Target, a SAM domain-containing protein from Rhizophagus irregularis: MDLCLKEIIHNFTTNELLFYLDNLNLQLDQEDIEILKRSKISGPNFLHLNKEDLLRINLELGPAITLSVFISKINAGTVQQEDLIPCIMRMKRPYSEYF

Starting binder, a nanobody (VHH): EVQLLESGGGLVQAGDSLRLSCAASGRTRSILLMGWFRQAPGKEREFVAAIIWVPDSTYYADSVKGRFTISRDNAKNTVYLQMNSLKPEDTAIYYCAALVVRFDADDGSLDLTDYWGQGTQVTVSS

In silico complex, binder last:
């Protein structure tokens, strides 16, 4: 059974993503969250951002580095080895149709 | 650390309903999702239902769709599994589980940790 943090995040809307980021210890302040909201960053967009993109939307260097590291760790395959939850993405689109 | 406490199991007749509860306590702010799994004697643990904390997206195993409903109470960090139209094949130990994401901004580490309750027995007699 696979648990895919990347796949879960990929399905977040902007508001869902921002809620979750605010609950993590990413040291983001309210202005940082508002910048991401105004830029309409959603789960899929978020996973493709790098430090330079984050600086271009006017995040300060500290938050930009923190988020770029977080994104890099997600994309590097933080696949949980536990049997907790199957990859929910497969359940939303029955993967048996694509064997 | 997160602690999970299940309740609500018991012995019921086929066709009856039962409601399971799972209360999360401790460092719950980073819970990404919670869910229910079950294990019948001699079988592997199987997925039953899950709910993502925001936006309350719900997911079900095919064998329980239309009969079971997962929900949560935001104020209590508690999830519920409403089980209707129970069948003998639903007999199992039901486990609550939570997935927690932790990120350390100082060293850049990302950790995913799953937490499990002790389980609650559900027995459905014919």
């Amino acid at each position: 059974m696979d648990l895919c943090l990347k796949e879960i995040i990929h399905n977040f809307t902007t508001n869902e993503l921002l809620f979750y980021l605010d609950n993590l210890n990413l040291q983001l302040d309210q202005e940082d969250i508002e910048i991401l909201k105004r830029s309409k960053i959603s789960g899929p967009n978020f996973l493709h951002l790098n430090k330079e993109d984050l600086l271009r939307i006017n995040l300060e260097l500290g938050p930009a580095i923190t988020l770029s590291v977080f994104i890099s760790k997600i994309n590097a395959g933080t696949v949980q080895q536990e049997d907790l939850i199957p990859c929910i993405m497969r359940m939303k689109r029955p993967y048996s149709e694509y064997f | 650390e997160v602690q999970l406490l299940e309740s609500g199991g018991g012995l019921v007749q086929a066709g009856d309903s039962l409601r399971l509860s799972c209360a999360a306590s401790g460092r719950t702010r980073s819970i990404l999702l919670m869910g229910w799994f079950r294990q019948a004697p001699g079988k592997e643990r199987e997925f039953v239902a899950a709910i993502i904390w925001v936006p309350d997206s719900t997911y079900y195993a095919d064998s329980v769709k239309g009969r079971f409903t997962i929900s949560r109470d935001n104020a209590k960090n508690t999830v519920y599994l409403q089980m209707n139209s129970l069948k003998p094949e639903d007999t199992a130990i039901y486990y609550c589980a939570a997935l927690v994401v932790r990120f350390d901004a100082d060293d850049g580490s990302l950790d995913l940790t799953d937490y499990w309750g002790q389980g609650t027995q559900v027995t459905v007699s014919s």

The site is largely helical. The binder's CDR1 and CDR2 loops lie around target Ile8, Glu16 and Tyr20, while CDR3 covers a hydrophobic surface including target Leu5, Leu26 and Phe70. Numbering is sequential along each chain, and all replacements are in the binder. Every structure and outcome here is computed rather than measured.

## Design 1

What happens to affinity when Ser30Asn/Ala98Leu/Ser109Gly/Leu110Phe is introduced?

Result: Predicted affinity falls sharply. In the parent sequence, CDR3's Leu110 nestles among target Leu5, Phe70, Lys73 and Ile74, while the other three residues only graze the target. Phenylalanine may be too bulky there, but the variant cannot be placed reliably.

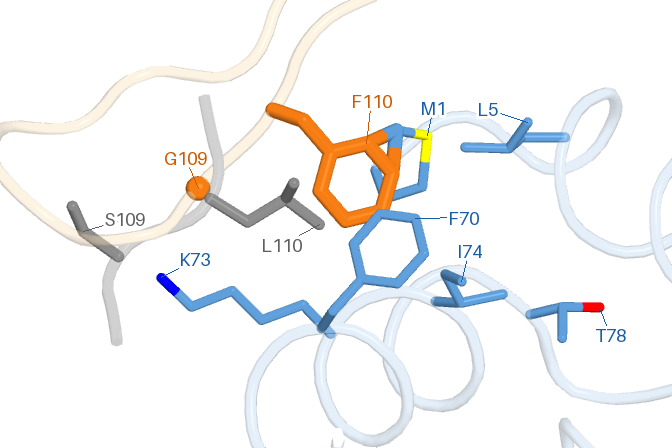
Leu110Phe/Ser109Gly near target Leu5, Phe70 and Lys73, with old side chains gray, new ones orange and target residues blue. Dashes in these pictures mark polar contacts in a single prediction; the text counts only contacts that most of the models share.

## Design 2

Is Leu32Trp/Phe103Leu tolerated without loss of affinity?

Result: No, much of the predicted affinity is lost, and no dependable pose emerges. Binder Leu32 originally contacts target Ile8 and Tyr20, and binder Phe103 covers target Leu26, Val69 and Phe70. Crowding the first patch or underfilling the second could be responsible.

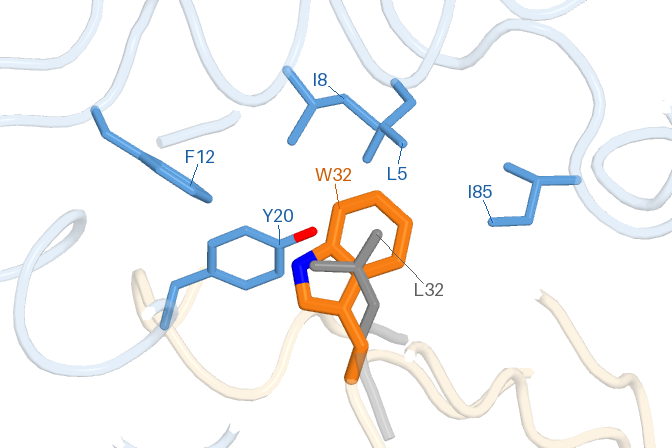
Leu32Trp near target Ile8 and Tyr20.

## Design 3

Does Tyr59His/Thr113Asn retain, exceed or fall short of the parent sequence's binding?

Result: It retains the predicted binding. CDR2 position 59 loses target Ile88, position 113 stays uninvolved, and binder Arg29 picks up target Asn23. The tyrosine contact seems dispensable, but neither replacement is kept.

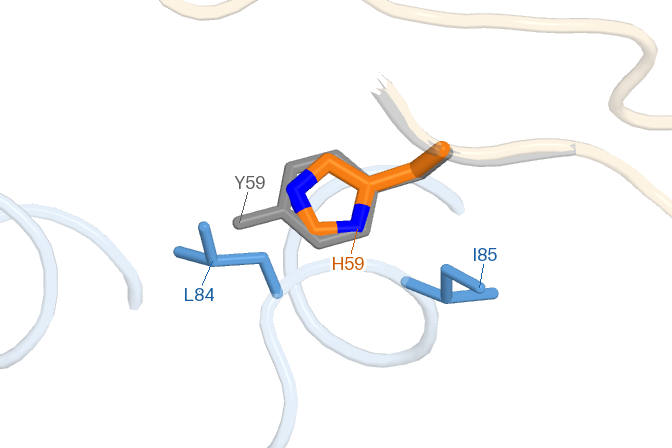
Tyr59His near target Leu84 and Ile85, with the old binder overlaid on the new pose.

## Design 4

Does Leu33Tyr/Pro55Ala/Phe103Leu/Asp106Thr raise binding?

Result: It doesn't; predicted binding drops. Binder Tyr33 gains packing against target Ile8, Ile88 and Met91, and Ala55 adds target Phe12. However, Leu103 loses target Val69 and Phe70, Thr106 sits idle, and binder Leu112 leaves target Leu5. These CDR3 losses may outweigh the gains.

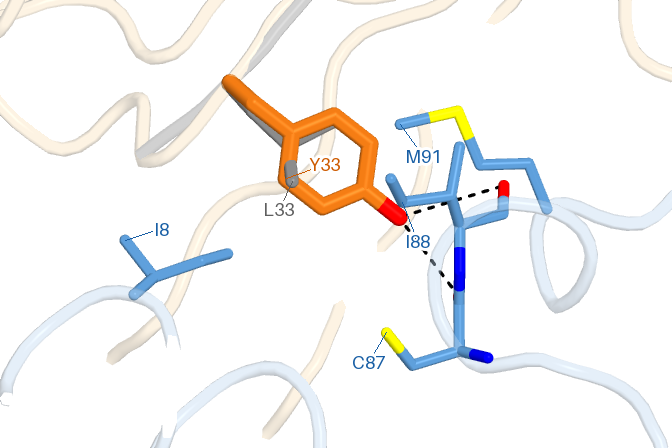
Leu33Tyr near target Ile8, Ile88 and Met91, with the old binder overlaid on the new pose.

## Design 5

How does affinity respond to Leu99Phe/Ala105Val?

Result: Predicted affinity holds steady, and the parent sequence stays. The pose shifts: in CDR3, Phe99 loses target Leu84, while Val105 reaches target Leu26 as well as Gln27. The changes may offset each other.

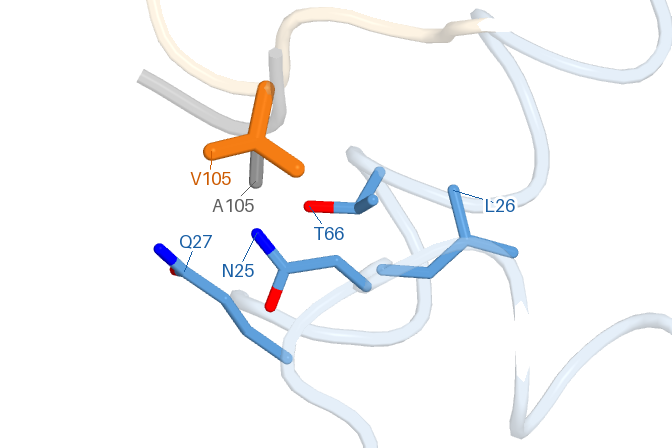
Ala105Val near target Leu26 and Gln27.

## Design 6

Is Val54Lys/Phe103Ile tolerated?

Result: No, predicted affinity drops steeply, leaving no trustworthy pose. Lysine puts a charge where CDR2's valine rests against target Glu16 and Phe19, and isoleucine removes the ring facing target Val69 and Phe70. Either could disrupt packing.

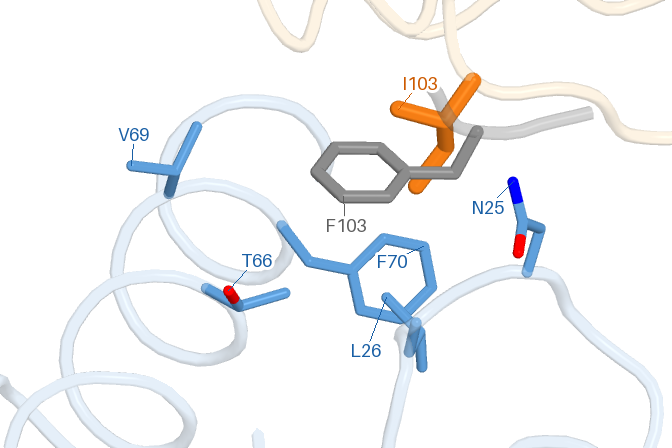
Phe103Ile, overlaid on the parent's pose, near target Leu26, Val69 and Phe70.

## Design 7

How does binding with Pro55Phe/Gly108Leu compare with the parent sequence?

Result: Predicted binding is retained, and the pair is not adopted. Phe55 spreads from target Glu16 onto Phe12 and Phe19. Leu108 trades glycine's backbone hydrogen bond with target Lys73 for packing against target Thr66 and Val69. Extra hydrophobic bulk brings no net benefit here.

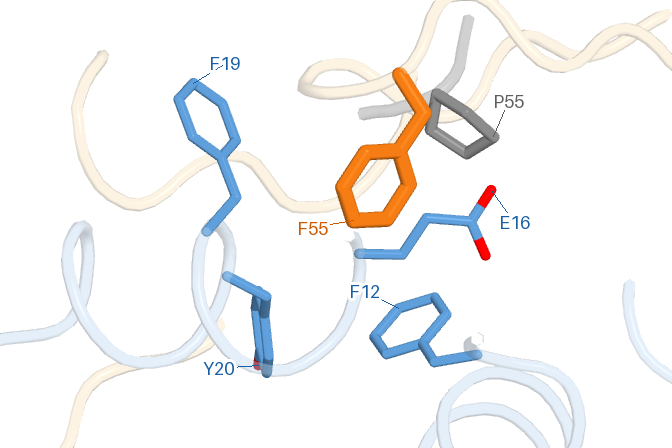
Pro55Phe near target Phe12, Glu16 and Phe19.

## Design 8

Does Leu110Gly/Thr113His raise binding?

Result: It doesn't; predicted binding is far weaker, and the pose is uncertain. Binder Thr113 has no stable contact to lose, so the likelier cause is removing the leucine side chain from among target Leu5, Phe70 and Ile74.

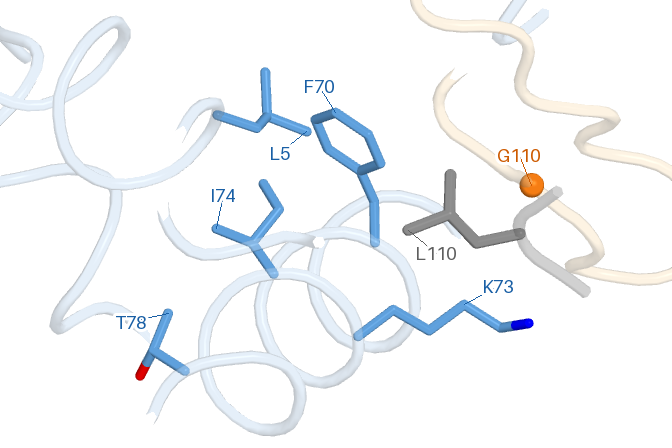
Leu110Gly near target Leu5, Phe70 and Ile74.

## Design 9

What happens to affinity with Val54Leu/Phe103Ile/Asp106Leu/Ser109Trp?

Result: Predicted affinity falls. Binder Asp106 and Ser109 only brush target Gln27 and Lys73, respectively, whereas positions 54 and 103 supply real packing. The missing ring at 103 is again a suspect, though no reliable pose confirms this.

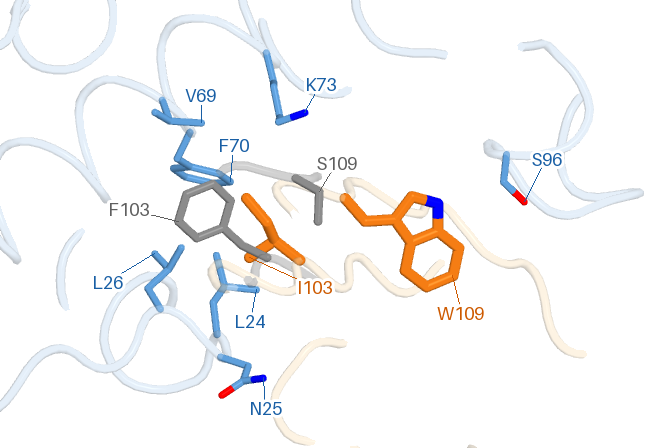
Phe103Ile/Ser109Trp near target Leu26, Phe70 and Lys73.

## Design 10

Is Pro55Glu/Ala97Leu tolerated without loss of affinity?

Result: No, predicted affinity declines. Where proline rests against target Glu16, Glu55 brings a second negative charge, suggesting repulsion. The pose also shifts, and position 97 loses its faint contact with target Leu84.

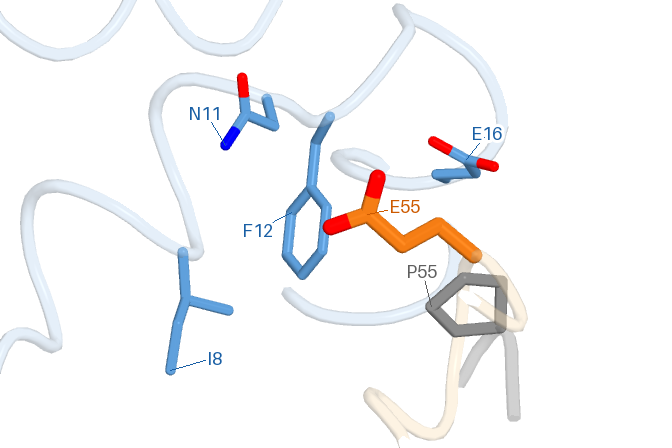
Pro55Glu near target Phe12 and Glu16.

## Design 11

Does Asp111Ser retain, exceed or fall short of the parent sequence's binding?

Result: Its predicted binding exceeds the parent's, and it is carried forward. The CDR3 aspartate has no lasting contact and serine merely grazes target Val79, so these contacts hardly explain the gain. Shedding a negative charge may help.

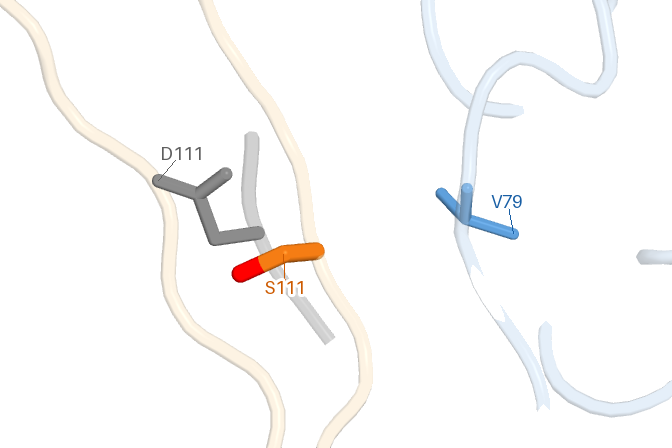
Asp111Ser near target Val79.

## Design 12

Does Ser30Ala/Pro55Ser raise binding?

Result: It is predicted to, and both replacements join the parent sequence. In CDR1, Ala30 adds target Tyr20 to light contacts with Asn23 and Leu24. Ser55 keeps target Phe12 but releases Glu16, while binder Val54 gains target Phe12. Removing proline may let CDR2 settle differently, though neither replacement is tested alone.

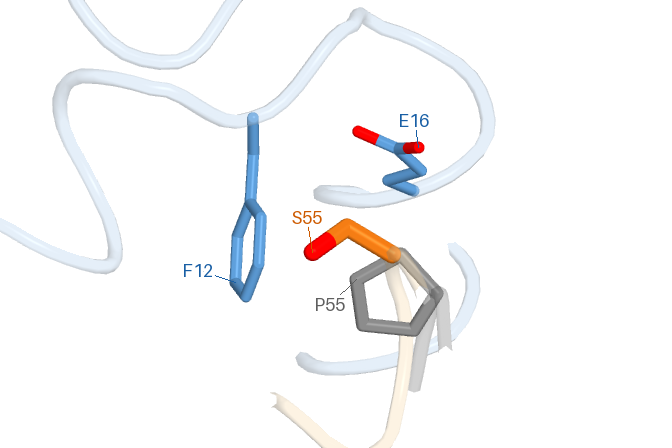
Pro55Ser near target Phe12 and Glu16.

## Design 13

What does Val54Ala/Arg102Asp/Leu112Ile/Asp114Thr do to affinity?

Result: Predicted affinity holds steady, and nothing is kept. Ala54 loses target Tyr20, and position 102 remains uninvolved. Ile112 gains target Gln81 but loses a backbone hydrogen bond to target Gln80. Thr114 gives up both packing and likely repulsion with target Glu82, so the effects may cancel.

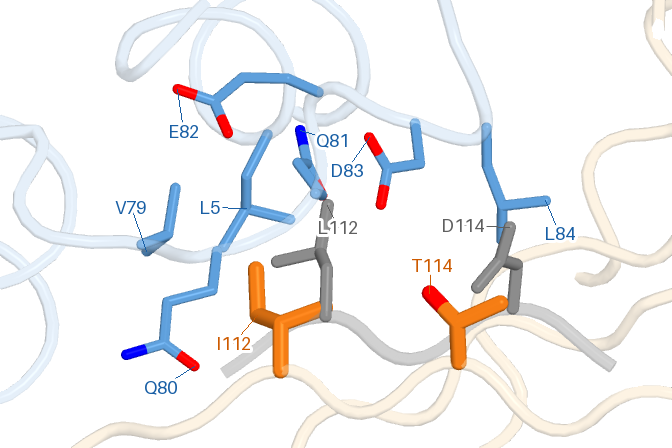
Leu112Ile/Asp114Thr near target Leu5 and Val79 through Leu84.

## Design 14

Is Val54Ala tolerated on its own?

Result: Yes, with predicted affinity about unchanged. Alanine keeps target Phe12 and Phe19 while losing Glu16 and Tyr20, suggesting that those last two contacts add little. The parent sequence keeps valine.

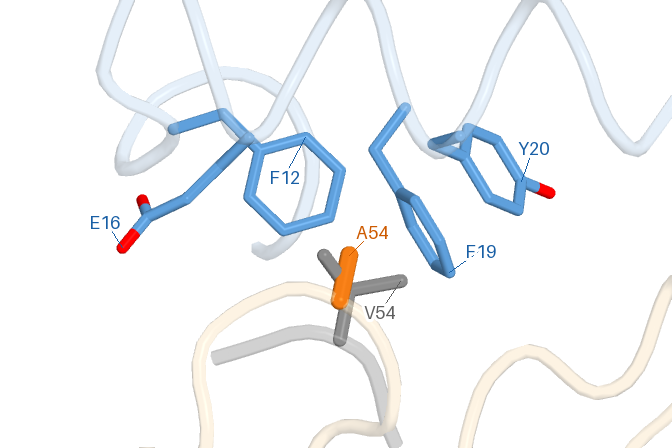
Val54Ala near target Phe12, Glu16, Phe19 and Tyr20.

## Design 15

Does Leu99Trp/Phe103Trp/Ala105Gln/Asp114Val match, beat or trail the parent sequence?

Result: It matches in predicted binding and is not adopted. Trp103 preserves contact with target Leu26, Val69 and Phe70 and adds Thr66, consistent with a preference for aromatic rings. Gln105 hydrogen-bonds to target Thr66, Val114 meets target Glu82 without a like charge, and Trp99 only skims target Leu84 and Ile85.

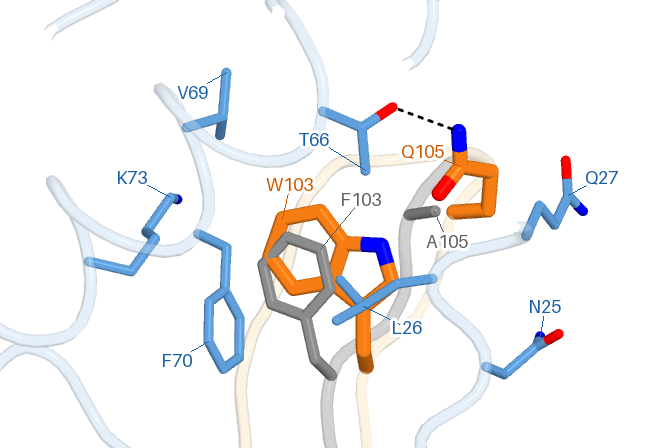
Phe103Trp/Ala105Gln near target Leu26, Gln27, Thr66 and Phe70.

## Design 16

Does Ala30Gly/Ser57Arg/Leu99Tyr/Ala105Val raise binding?

Result: It does in the prediction, and all four are kept. Arg57, replacing an unengaged CDR2 serine, forms a salt bridge with target Glu16 and a hydrogen bond to the backbone of target Asn11. Two marginal contacts give way to hydrogen bonds, from Gly30's backbone to target Tyr20 and from Tyr99 to target Asp83. Val105 adds target Leu26, and binder Arg29 bonds to the target backbone at Asp22 and Asn23. The new polar contacts plausibly help together.

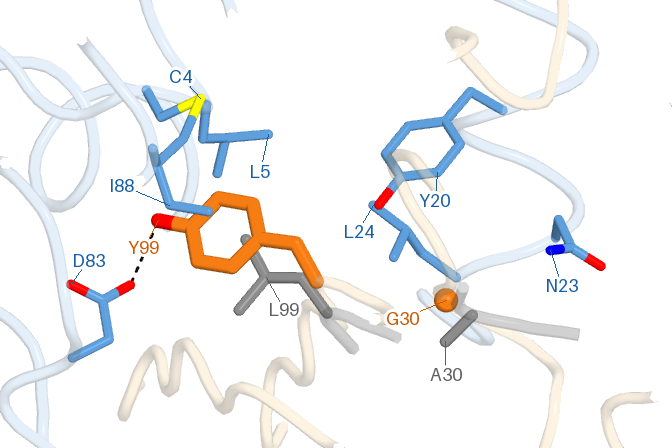
Leu99Tyr/Ala30Gly near target Asp83 and Tyr20.

## What does this target want from a binder?

Design 16 is the best overall, with a confidently modelled interface and far better predicted binding than the start. It carries Ser30Gly/Pro55Ser/Ser57Arg/Leu99Tyr/Ala105Val/Asp111Ser.

Final sequence: EVQLLESGGGLVQAGDSLRLSCAASGRTRGILLMGWFRQAPGKEREFVAAIIWVSDRTYYADSVKGRFTISRDNAKNTVYLQMNSLKPEDTAIYYCAAYVVRFDVDDGSLSLTDYWGQGTQVTVSS

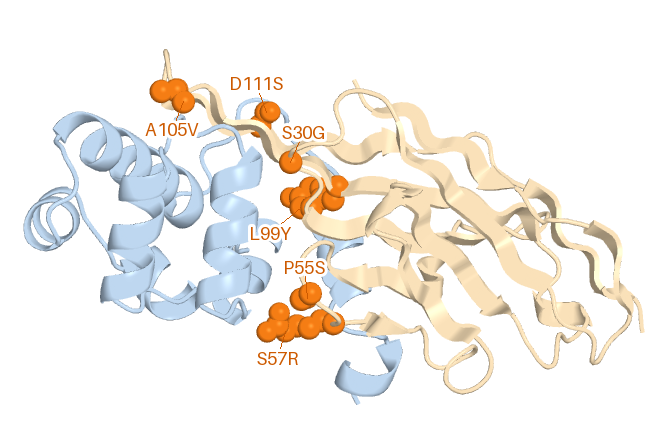
The final complex, with the target pale blue, the binder pale orange and changed side chains as orange spheres.

The predictions favor a hydrophobic CDR3 core: an aromatic residue at 103 against target Leu26, Val69 and Phe70, and leucine at 110 against target Leu5, Phe70 and Ile74. Binder Leu32, Val101 and Leu112 extend this packing.

Around that core, they favor small residues at binder positions 30 and 55, valine or alanine at 54, serine at 111, arginine at 57 facing target Glu16, and tyrosine at 99 facing target Asp83. They disfavor leucine or isoleucine at 103, glycine or phenylalanine at 110, and negative charge at 55 or 111. Except at 54 and 111, these preferences are inferred from combined replacements.